The target was an echinoidin-like protein from the sea urchin Diadema. Its binding site combined one face of a helix and the loop after it with segments near both ends of the chain. The binder was a nanobody (VHH) of 122 residues.

Target sequence: MKLTIAFLVVLASYMAVGGQAYGCCPQYWTGFHGSCYRLFLAKKNWQEAENHCVRLGGHLTSVTSEAENDFLYNFWRDTFKTPSGWGFWIGYNDIRTERAWVWSDHSTLRAPYTKWRKNQPDNYKGSQNCGRMWYTGTTSDTARDWDDCSCGYLGNYICKLTF

Starting nanobody sequence: QVQLQESGGGLVQPGGSLTLSCAASGYTDRITAVGWFRQAPGKENEGVAAIFIAVDYKTYADSVKGRFTISRDNAKDTVYLRMNSLKPEDTAIYYCASRVMSPDGTHLDEYWGQGTQVTVSS

Here is the predicted structure of the unmutated complex.
């Protein structure tokens, strides 16, 4: 009885939000705080991943807050029952101008959010120009943080539709 | 390149309706999204509504949900914003913007119309 009431209240609240039909994400996309995200299991280099997101009308995901970072990490982790350590591409890159990191979706932050792993980005020999979020599984300090990586590696990726 | 031409703005009483049009010309087959934005005096530009074409998805700012409807006439390369139950707070210059995929598919370019004034006043 109590669980049935709580379930109906939650369902009614969910249906009331969805009662306008717009504001839900497209089929196969996951919503978070007004944006829509989709993880792709195909492995692509950074540019091919970005091109795919662009064809869908979006970009490789930006990360504009700790809450968004946590969501993306959990979203990726929960798709894989045994996540690899490599993680997934994000839209942060310095391809156009070395050491001038930008989001491919051109998102602008008054106080830019970053979650670089300690001593990253290192820009080693100019071969690491693209960002990824990764998971070691071995320490909390390396969970949910970013690394710069050669843009040519093949990886999973998350597209974001931005308004 | 893509050119955008807005029309349909004007003066309307509170509770009234207007429909804005955004006609696109040029290389329109690479348009991936079209949005309406507005800027009221002394305020920042804000998104109002958008269509993402490839995924057939429409989205709205919370302030206009249930009152505004975005739609597209693919045959005429025209996007509409039907605005119902207008409020004085909806007074602004309304801009159409498009996101256009580059010919090589590597990035999105952004094109803006000139804006059309909507005034809601009794």
């Amino acid at each position: 009885m109590k669980l049935t009431i709580a379930f109906l209240v939650v369902l009614a609240s969910y249906m009331a939000v969805g009662g306008q039909a717009y504001g839900c994400c497209p089929q196969y996309w996951t919503g978070f705080h007004g944006s829509c995200y989709r993880l792709f299991l195909a492995k692509k280099n950074w540019q091919e991943a970005e091109n795919h997101c662009v064809r869908l009308g979006g970009h490789l995901t930006s990360v504009t807050s700790e809450a968004e970072n946590d969501f993306l990490y959990n979203f990726w982790r929960d798709t894989f029952k045994t996540p690899s350590g490599w993680g997934f591409w994000i839209g942060y890159n310095d391809i156009r101008t070395e050491r001038a990191w930008v989001w491919s979706d051109h998102s602008t932050l008054r106080a830019p959010y970053t979650k670089w792993r300690k001593n990253q980005p290192d820009n080693y020999k100019g071969s690491q120009n693209c960002g990824r979020m990764w998971y070691t599984g071995t320490t909390s300090d390396t969970a949910r943080d970013w690394d710069d990586c050669s843009c040519g590696y093949l990886g999973n990726y998350i597209c974001k539709l931005t308004f | 390149q893509v050119q955008l031409q807005e029309s349909g703005g004007g003066l309307v009483q509170p509770g009234g309706s207007l429909t804005l049009s955004c006609a696109a010309s040029g290389y329109t087959d690479r348009i991936t999204a079209v949005g309406w934005f507005r800027q009221a005096p002394g305020k920042e530009n804000e998104g109002v509504a958008a269509i993402f074409i490839a995924v057939d998805y429409k989205t709205y700012a919370d302030s206009v949900k249930g009152r505004f409807t975005i739609s597209r006439d693919n045959a005429k390369d025209t996007v509409y914003l039907r605005m119902n139950s207008l409020k004085p707070e909806d007074t602004a210059i309304y801009y159409c913007a498009s996101r256009v995929m580059s010919p090589d598919g590597t990035h999105l370019d952004e094109y803006w119309g000139q804006g059309t004034q909507v005034t809601v006043s009794s």

Residues were numbered sequentially along each chain, without an antibody numbering scheme. On the target, the helix carried Val54, Arg55 and Leu56, the N-terminal loop carried Cys24, Cys25 and Pro26, and the chain ended in Leu161, Thr162 and Phe163. The starting nanobody met this surface mainly through its CDR2 and CDR3 loops.

All structures and binding effects described here came from computation, and none from experiment. Each design added one mutation to the current lead, the best design up to that point, and was compared with it.

## Design 1: Y57M

Taken on its own, Y57M was predicted to disfavor binding. In CDR2, Tyr57 had lain against target Cys24, Cys25, Pro26 and Cys36 and formed a hydrogen bond to the Cys24 backbone. With methionine, the nanobody could not be placed reliably. A flexible chain was probably a poor substitute for a flat ring on this cysteine- and proline-lined patch, and the starting design remained the lead.

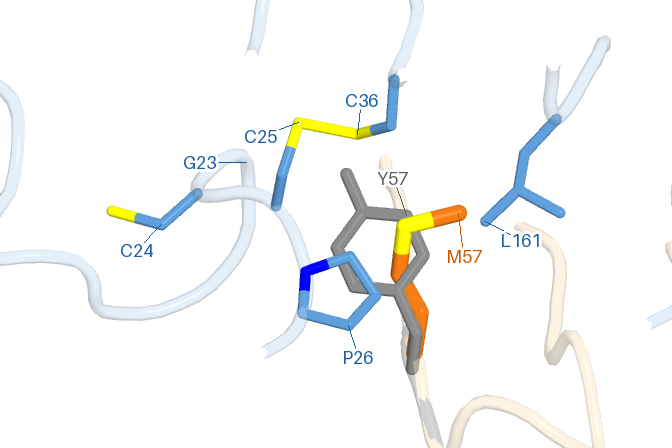
Y57M laid onto the earlier pose, with the old side chain in gray, the new one in orange, and target Gly23, Cys24, Cys25, Pro26, Cys36 and Leu161 in blue. Dashes in these pictures mark polar contacts in a single prediction; a bond that most other predictions lack is treated as absent in the text.

## Design 2: A54P

The predicted effect of A54P on affinity was beneficial. Ala54 in CDR2 had contacted target Leu56, and proline kept that contact while also reaching target Gly57. Its ring offers more nonpolar surface and restricts the backbone, so it may have both improved the fit at the end of the helix and steadied the loop. A54P was carried forward.

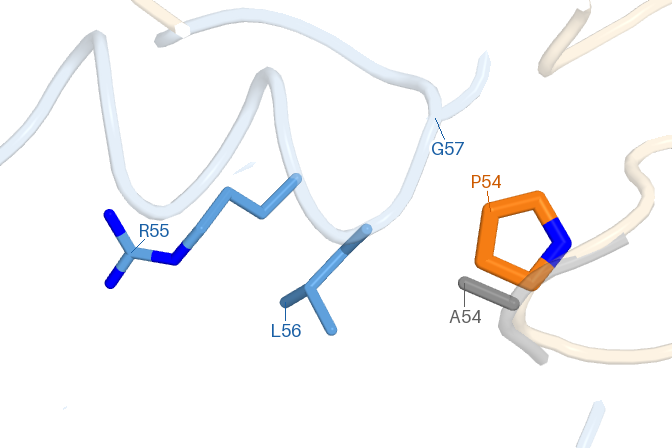
A54P beside target Arg55, Leu56 and Gly57.

## Design 3: T106Y

T106Y gave a nanobody predicted to bind more loosely than the current lead. Thr106 in CDR3 had only grazed Gln47 and Asn51 on the target helix, whereas tyrosine rested against Asn51. The firmer contact did not explain the decline, and threonine was retained.

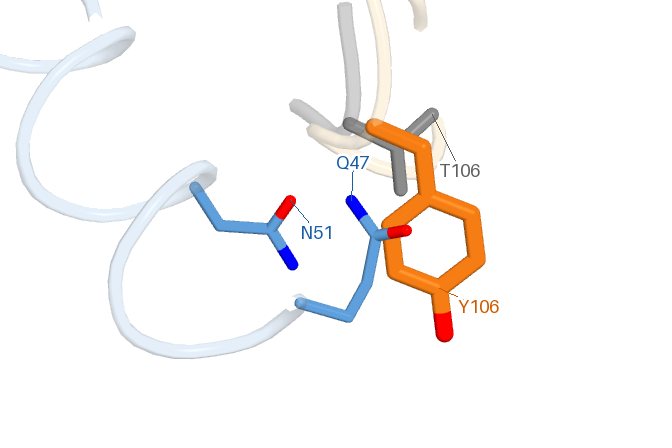
T106Y near target Gln47 and Asn51.

## Design 4: F52S

With F52S, binding was expected to be far poorer. Phe52 in CDR2 had pressed against target Leu161 and Thr162, and the serine variant had no dependable binding arrangement. A small, polar side chain presumably could not cover the hydrophobic leucine as the phenyl ring had. The mutation was dropped.

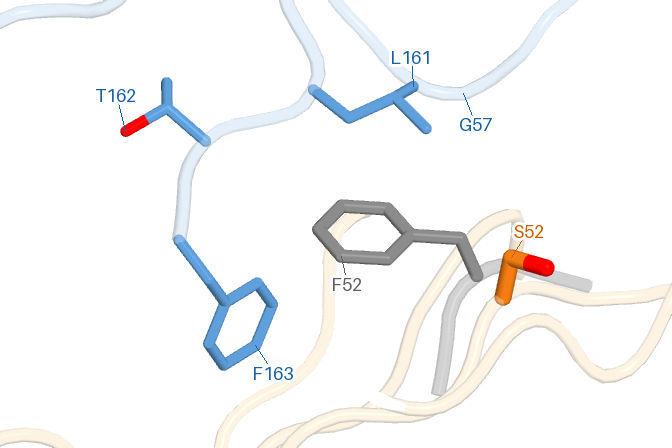
F52S laid onto the earlier pose, with target Gly57, Leu161, Thr162 and Phe163.

## Design 5: A33V

As modelled, the A33V variant was a stronger binder than the current lead. Ala33 in CDR1 had made no consistent contact, but valine reached target Gly57. The nanobody also shifted, and its Val55 picked up a contact with target Leu56, as seen in the starting design. Glycine leaves the backbone accessible, which may have suited the larger, branched valine, although the shift could also have contributed. A33V joined A54P in the lead.

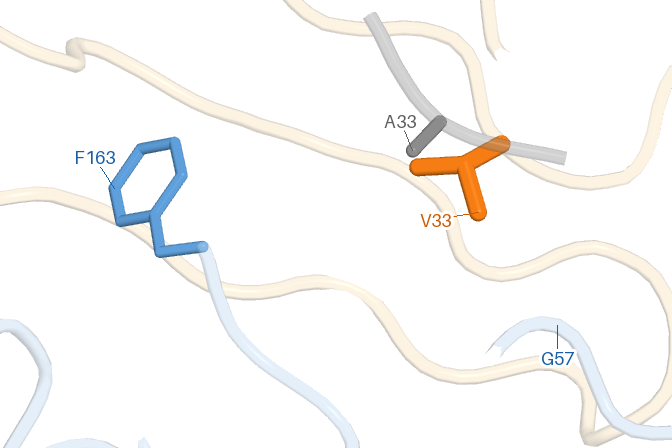
A33V with target Gly57 and Phe163.

## Design 6: T106A

By itself, T106A was computed to weaken binding. Threonine and alanine at this CDR3 position both brushed target Gln47, Glu50, Asn51 and Val54, so the contacts offered no explanation. A larger and a smaller replacement had now both fared worse, and Thr106 stayed.

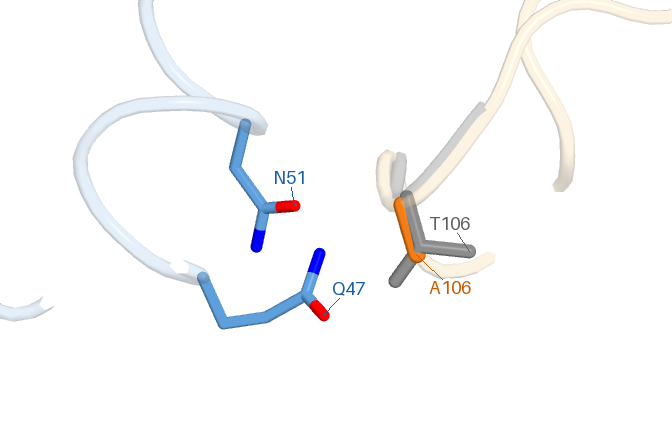
T106A near target Gln47 and Asn51.

## Design 7: D29N

For D29N, essentially no effect on affinity was predicted. Neither aspartate nor asparagine at this CDR1 position touched the target consistently, which probably explained why removing the negative charge mattered so little. The lead was unchanged.

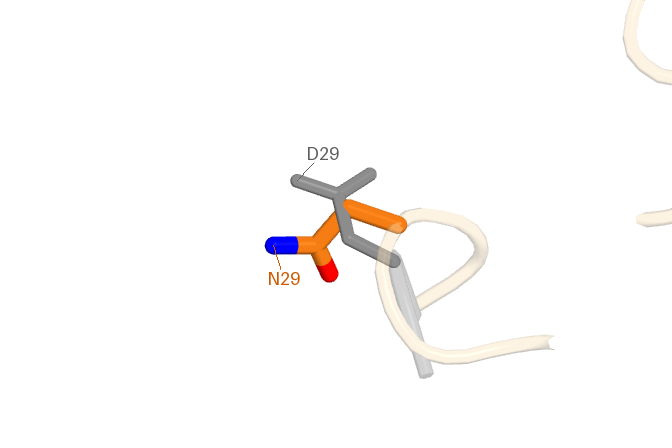
D29N, with no target residue close enough to be drawn.

## Design 8: F52G

F52G produced a far looser predicted binder than the current lead. Glycine removed the side chain that had covered target Leu161 and Thr162, and no reliable complex emerged. Added loop flexibility may have played a part, but the similar result with serine pointed to loss of the ring as the shared cause. Phe52 was kept.

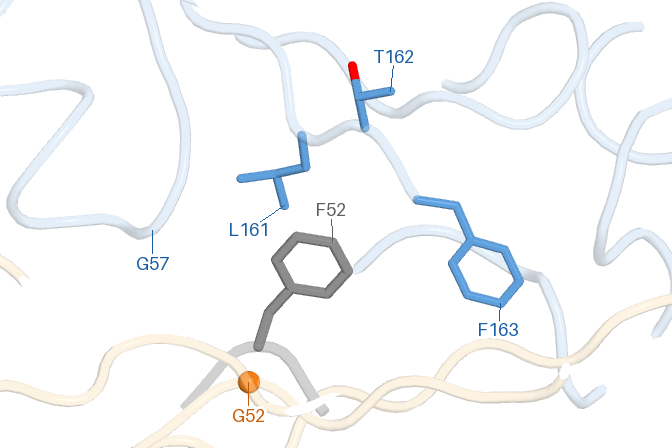
F52G laid onto the earlier pose, with target Gly57, Leu161, Thr162 and Phe163.

## Design 9: R99N

Once R99N was made, binding was expected to be poorer. Arg99 in CDR3 had formed a hydrogen bond to the backbone of target Thr162, whereas the shorter asparagine lay against target Phe163. The nanobody shifted, bringing its Val33 and Phe37 onto Phe163 and taking its Thr59 off it. The new contacts apparently did not make up for the lost hydrogen bond and the rearrangement, and the mutation was not kept.

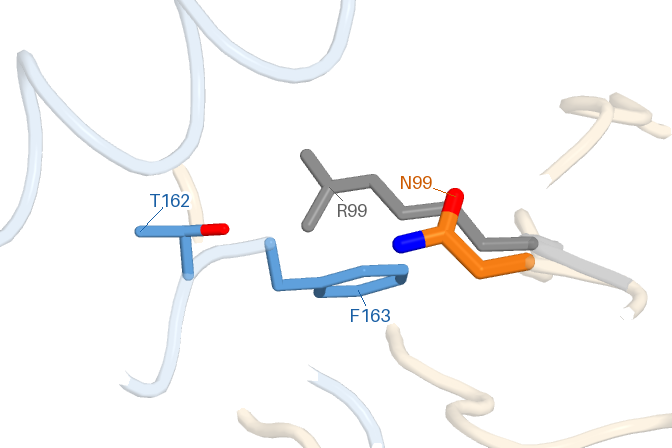
R99N with target Thr162 and Phe163.

## Design 10: G35L

By the model's reckoning, the G35L variant was a far stronger binder than the current lead. Gly35 in CDR1 had lacked any stable contact. Leucine reached target Phe163, and the nanobody's framework residue Phe37 gained a contact with the same residue. Leucine probably filled the space left empty by glycine, helping to enclose the aromatic ring in a hydrophobic pocket. G35L was carried forward with A33V and A54P.

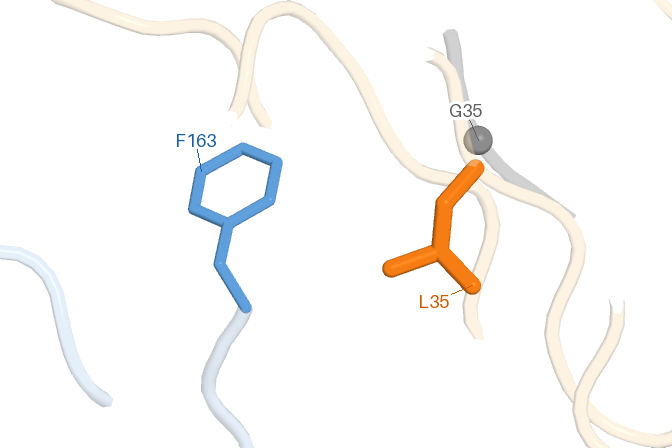
G35L beside target Phe163.

## Design 11: F52M

Taken alone, F52M was predicted to disfavor binding strongly. Where Phe52 had rested on target Leu161 and Thr162, methionine left the nanobody without a well-defined position. Because methionine is itself sizeable and nonpolar, the result suggested that this spot needed the flat, rigid shape of the ring as well as its hydrophobicity. The lead was retained.

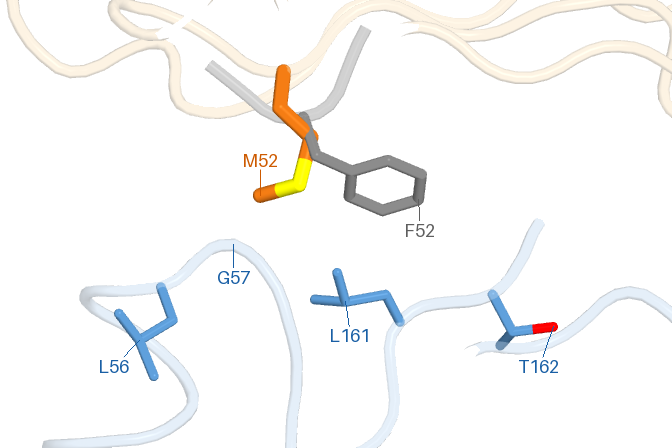
F52M laid onto the earlier pose, with target Leu56, Gly57, Leu161 and Thr162.

## Design 12: F52D

The computed effect of F52D on affinity was severely detrimental. The contacts of Phe52 with target Leu161 and Thr162 again gave way to an uncertain placement. Loss of the ring was probably sufficient, although burying a carboxylate beside leucine would carry a further cost. The mutation was discarded.

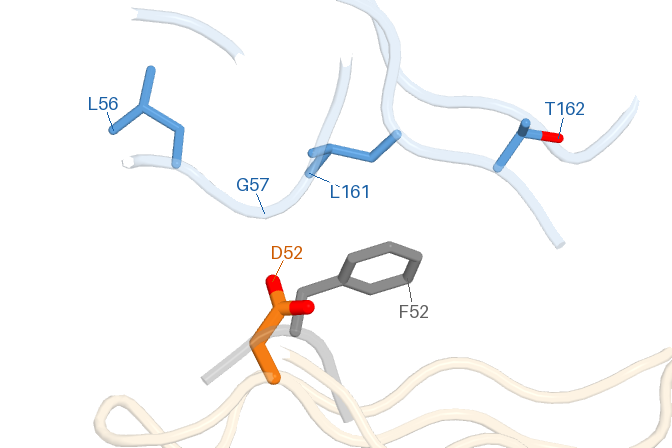
F52D laid onto the earlier pose, with target Leu56, Gly57, Leu161 and Thr162.

## Design 13: Y57E

Y57E yielded a nanobody predicted to bind far more loosely than the current lead. Tyr57 had covered target Cys24, Cys25, Pro26 and Cys36 and bonded to the Cys24 backbone, but the glutamate variant settled into no trustworthy arrangement. Adding a charge to this largely nonpolar patch, on top of removing the ring, may explain why the decline was steeper than with methionine. Tyrosine stayed.

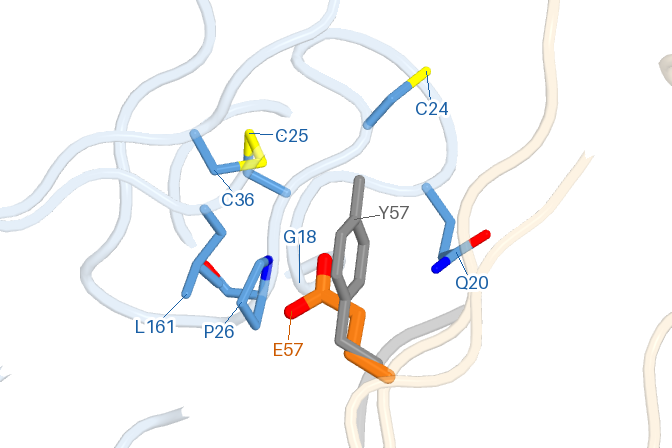
Y57E laid onto the earlier pose, with target residues including Gln20, Cys24, Cys25, Pro26 and Cys36.

## Design 14: Y57F

With Y57F, binding was expected to be comparable to that of the current lead. Phenylalanine lost the hydrogen bond to the backbone of target Cys24 but preserved the packing against Cys24, Cys25, Pro26 and Cys36. Since only the hydroxyl was removed, the ring appeared to supply most of this position's contribution. The mutation brought no clear gain and was not adopted.

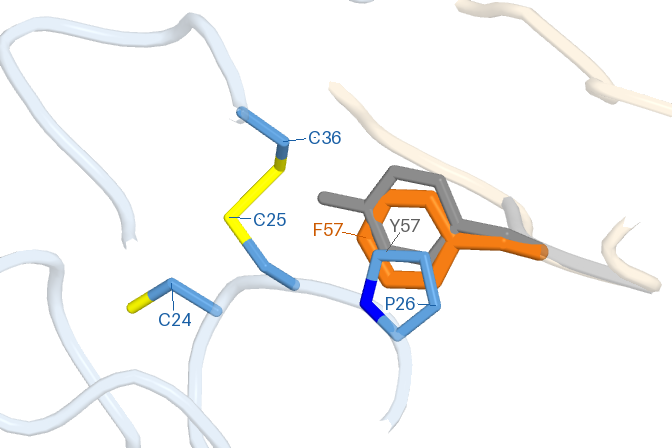
Y57F, with the old binder laid onto the new pose, beside target Cys24, Cys25, Pro26 and Cys36.

## Design 15: Y57T

As modelled, the Y57T variant was a weaker binder than the current lead. Threonine still touched target Pro26, but it lost the backbone hydrogen bond and the contacts with Cys24, Cys25 and Cys36. The nanobody's Thr59 also lost contact with target Phe163. Threonine was probably too small to span the patch that an aromatic ring had covered, and the lead stood.

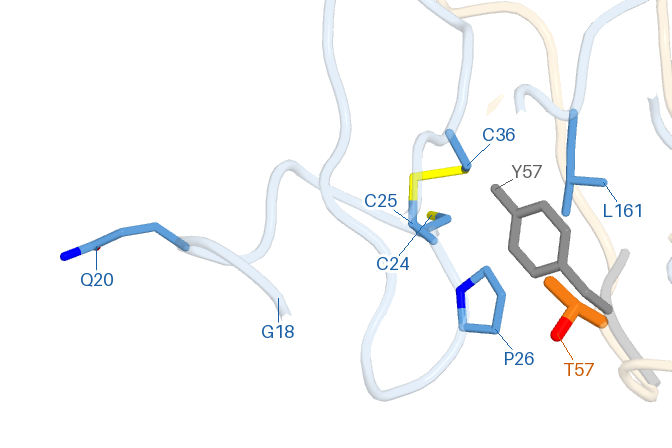
Y57T with target residues including Gln20, Cys24, Cys25, Pro26 and Cys36.

## Final design and target preferences

The best design combined A33V, G35L and A54P. It was predicted to bind far better than the starting nanobody, and its interface was modelled with confidence.

Final nanobody sequence: QVQLQESGGGLVQPGGSLTLSCAASGYTDRITVVLWFRQAPGKENEGVAAIFIPVDYKTYADSVKGRFTISRDNAKDTVYLRMNSLKPEDTAIYYCASRVMSPDGTHLDEYWGQGTQVTVSS

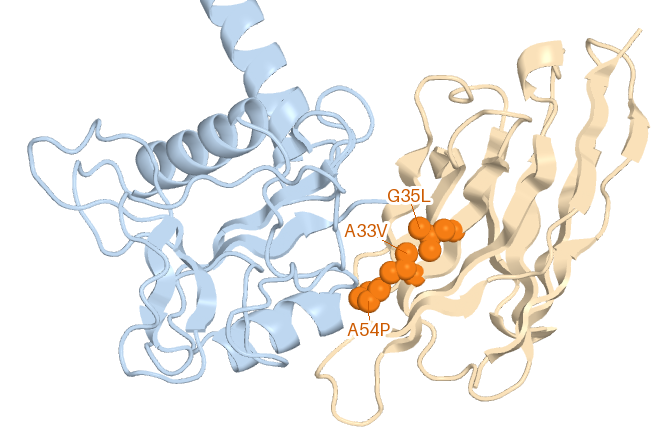
The whole final complex, with the target in pale blue, the nanobody in pale orange and the side chains changed by A33V, G35L and A54P as orange spheres.

The predictions favored a largely hydrophobic interface anchored by aromatic residues in CDR2. Binder position 52 needed phenylalanine, among the residues tried, against target Leu161 and Thr162. Binder position 57 accepted either tyrosine or phenylalanine over the target's cysteines and Pro26. The largest gain came from leucine at binder position 35, which joined Phe37, Ala50 and Thr59 around target Phe163. Compact nonpolar side chains, the binder's Val33 and Pro54, suited the surface at target Gly57.

In CDR3, the predictions favored keeping Arg99, which reached the backbone of target Thr162, and Thr106, whose role remained unexplained. The binder's Met101 and Leu108 lay against target Val54 but were never varied. The changes to avoid were nonaromatic replacements at binder positions 52 and 57, whether small, flexible or acidic, along with asparagine at 99 and tyrosine or alanine at 106.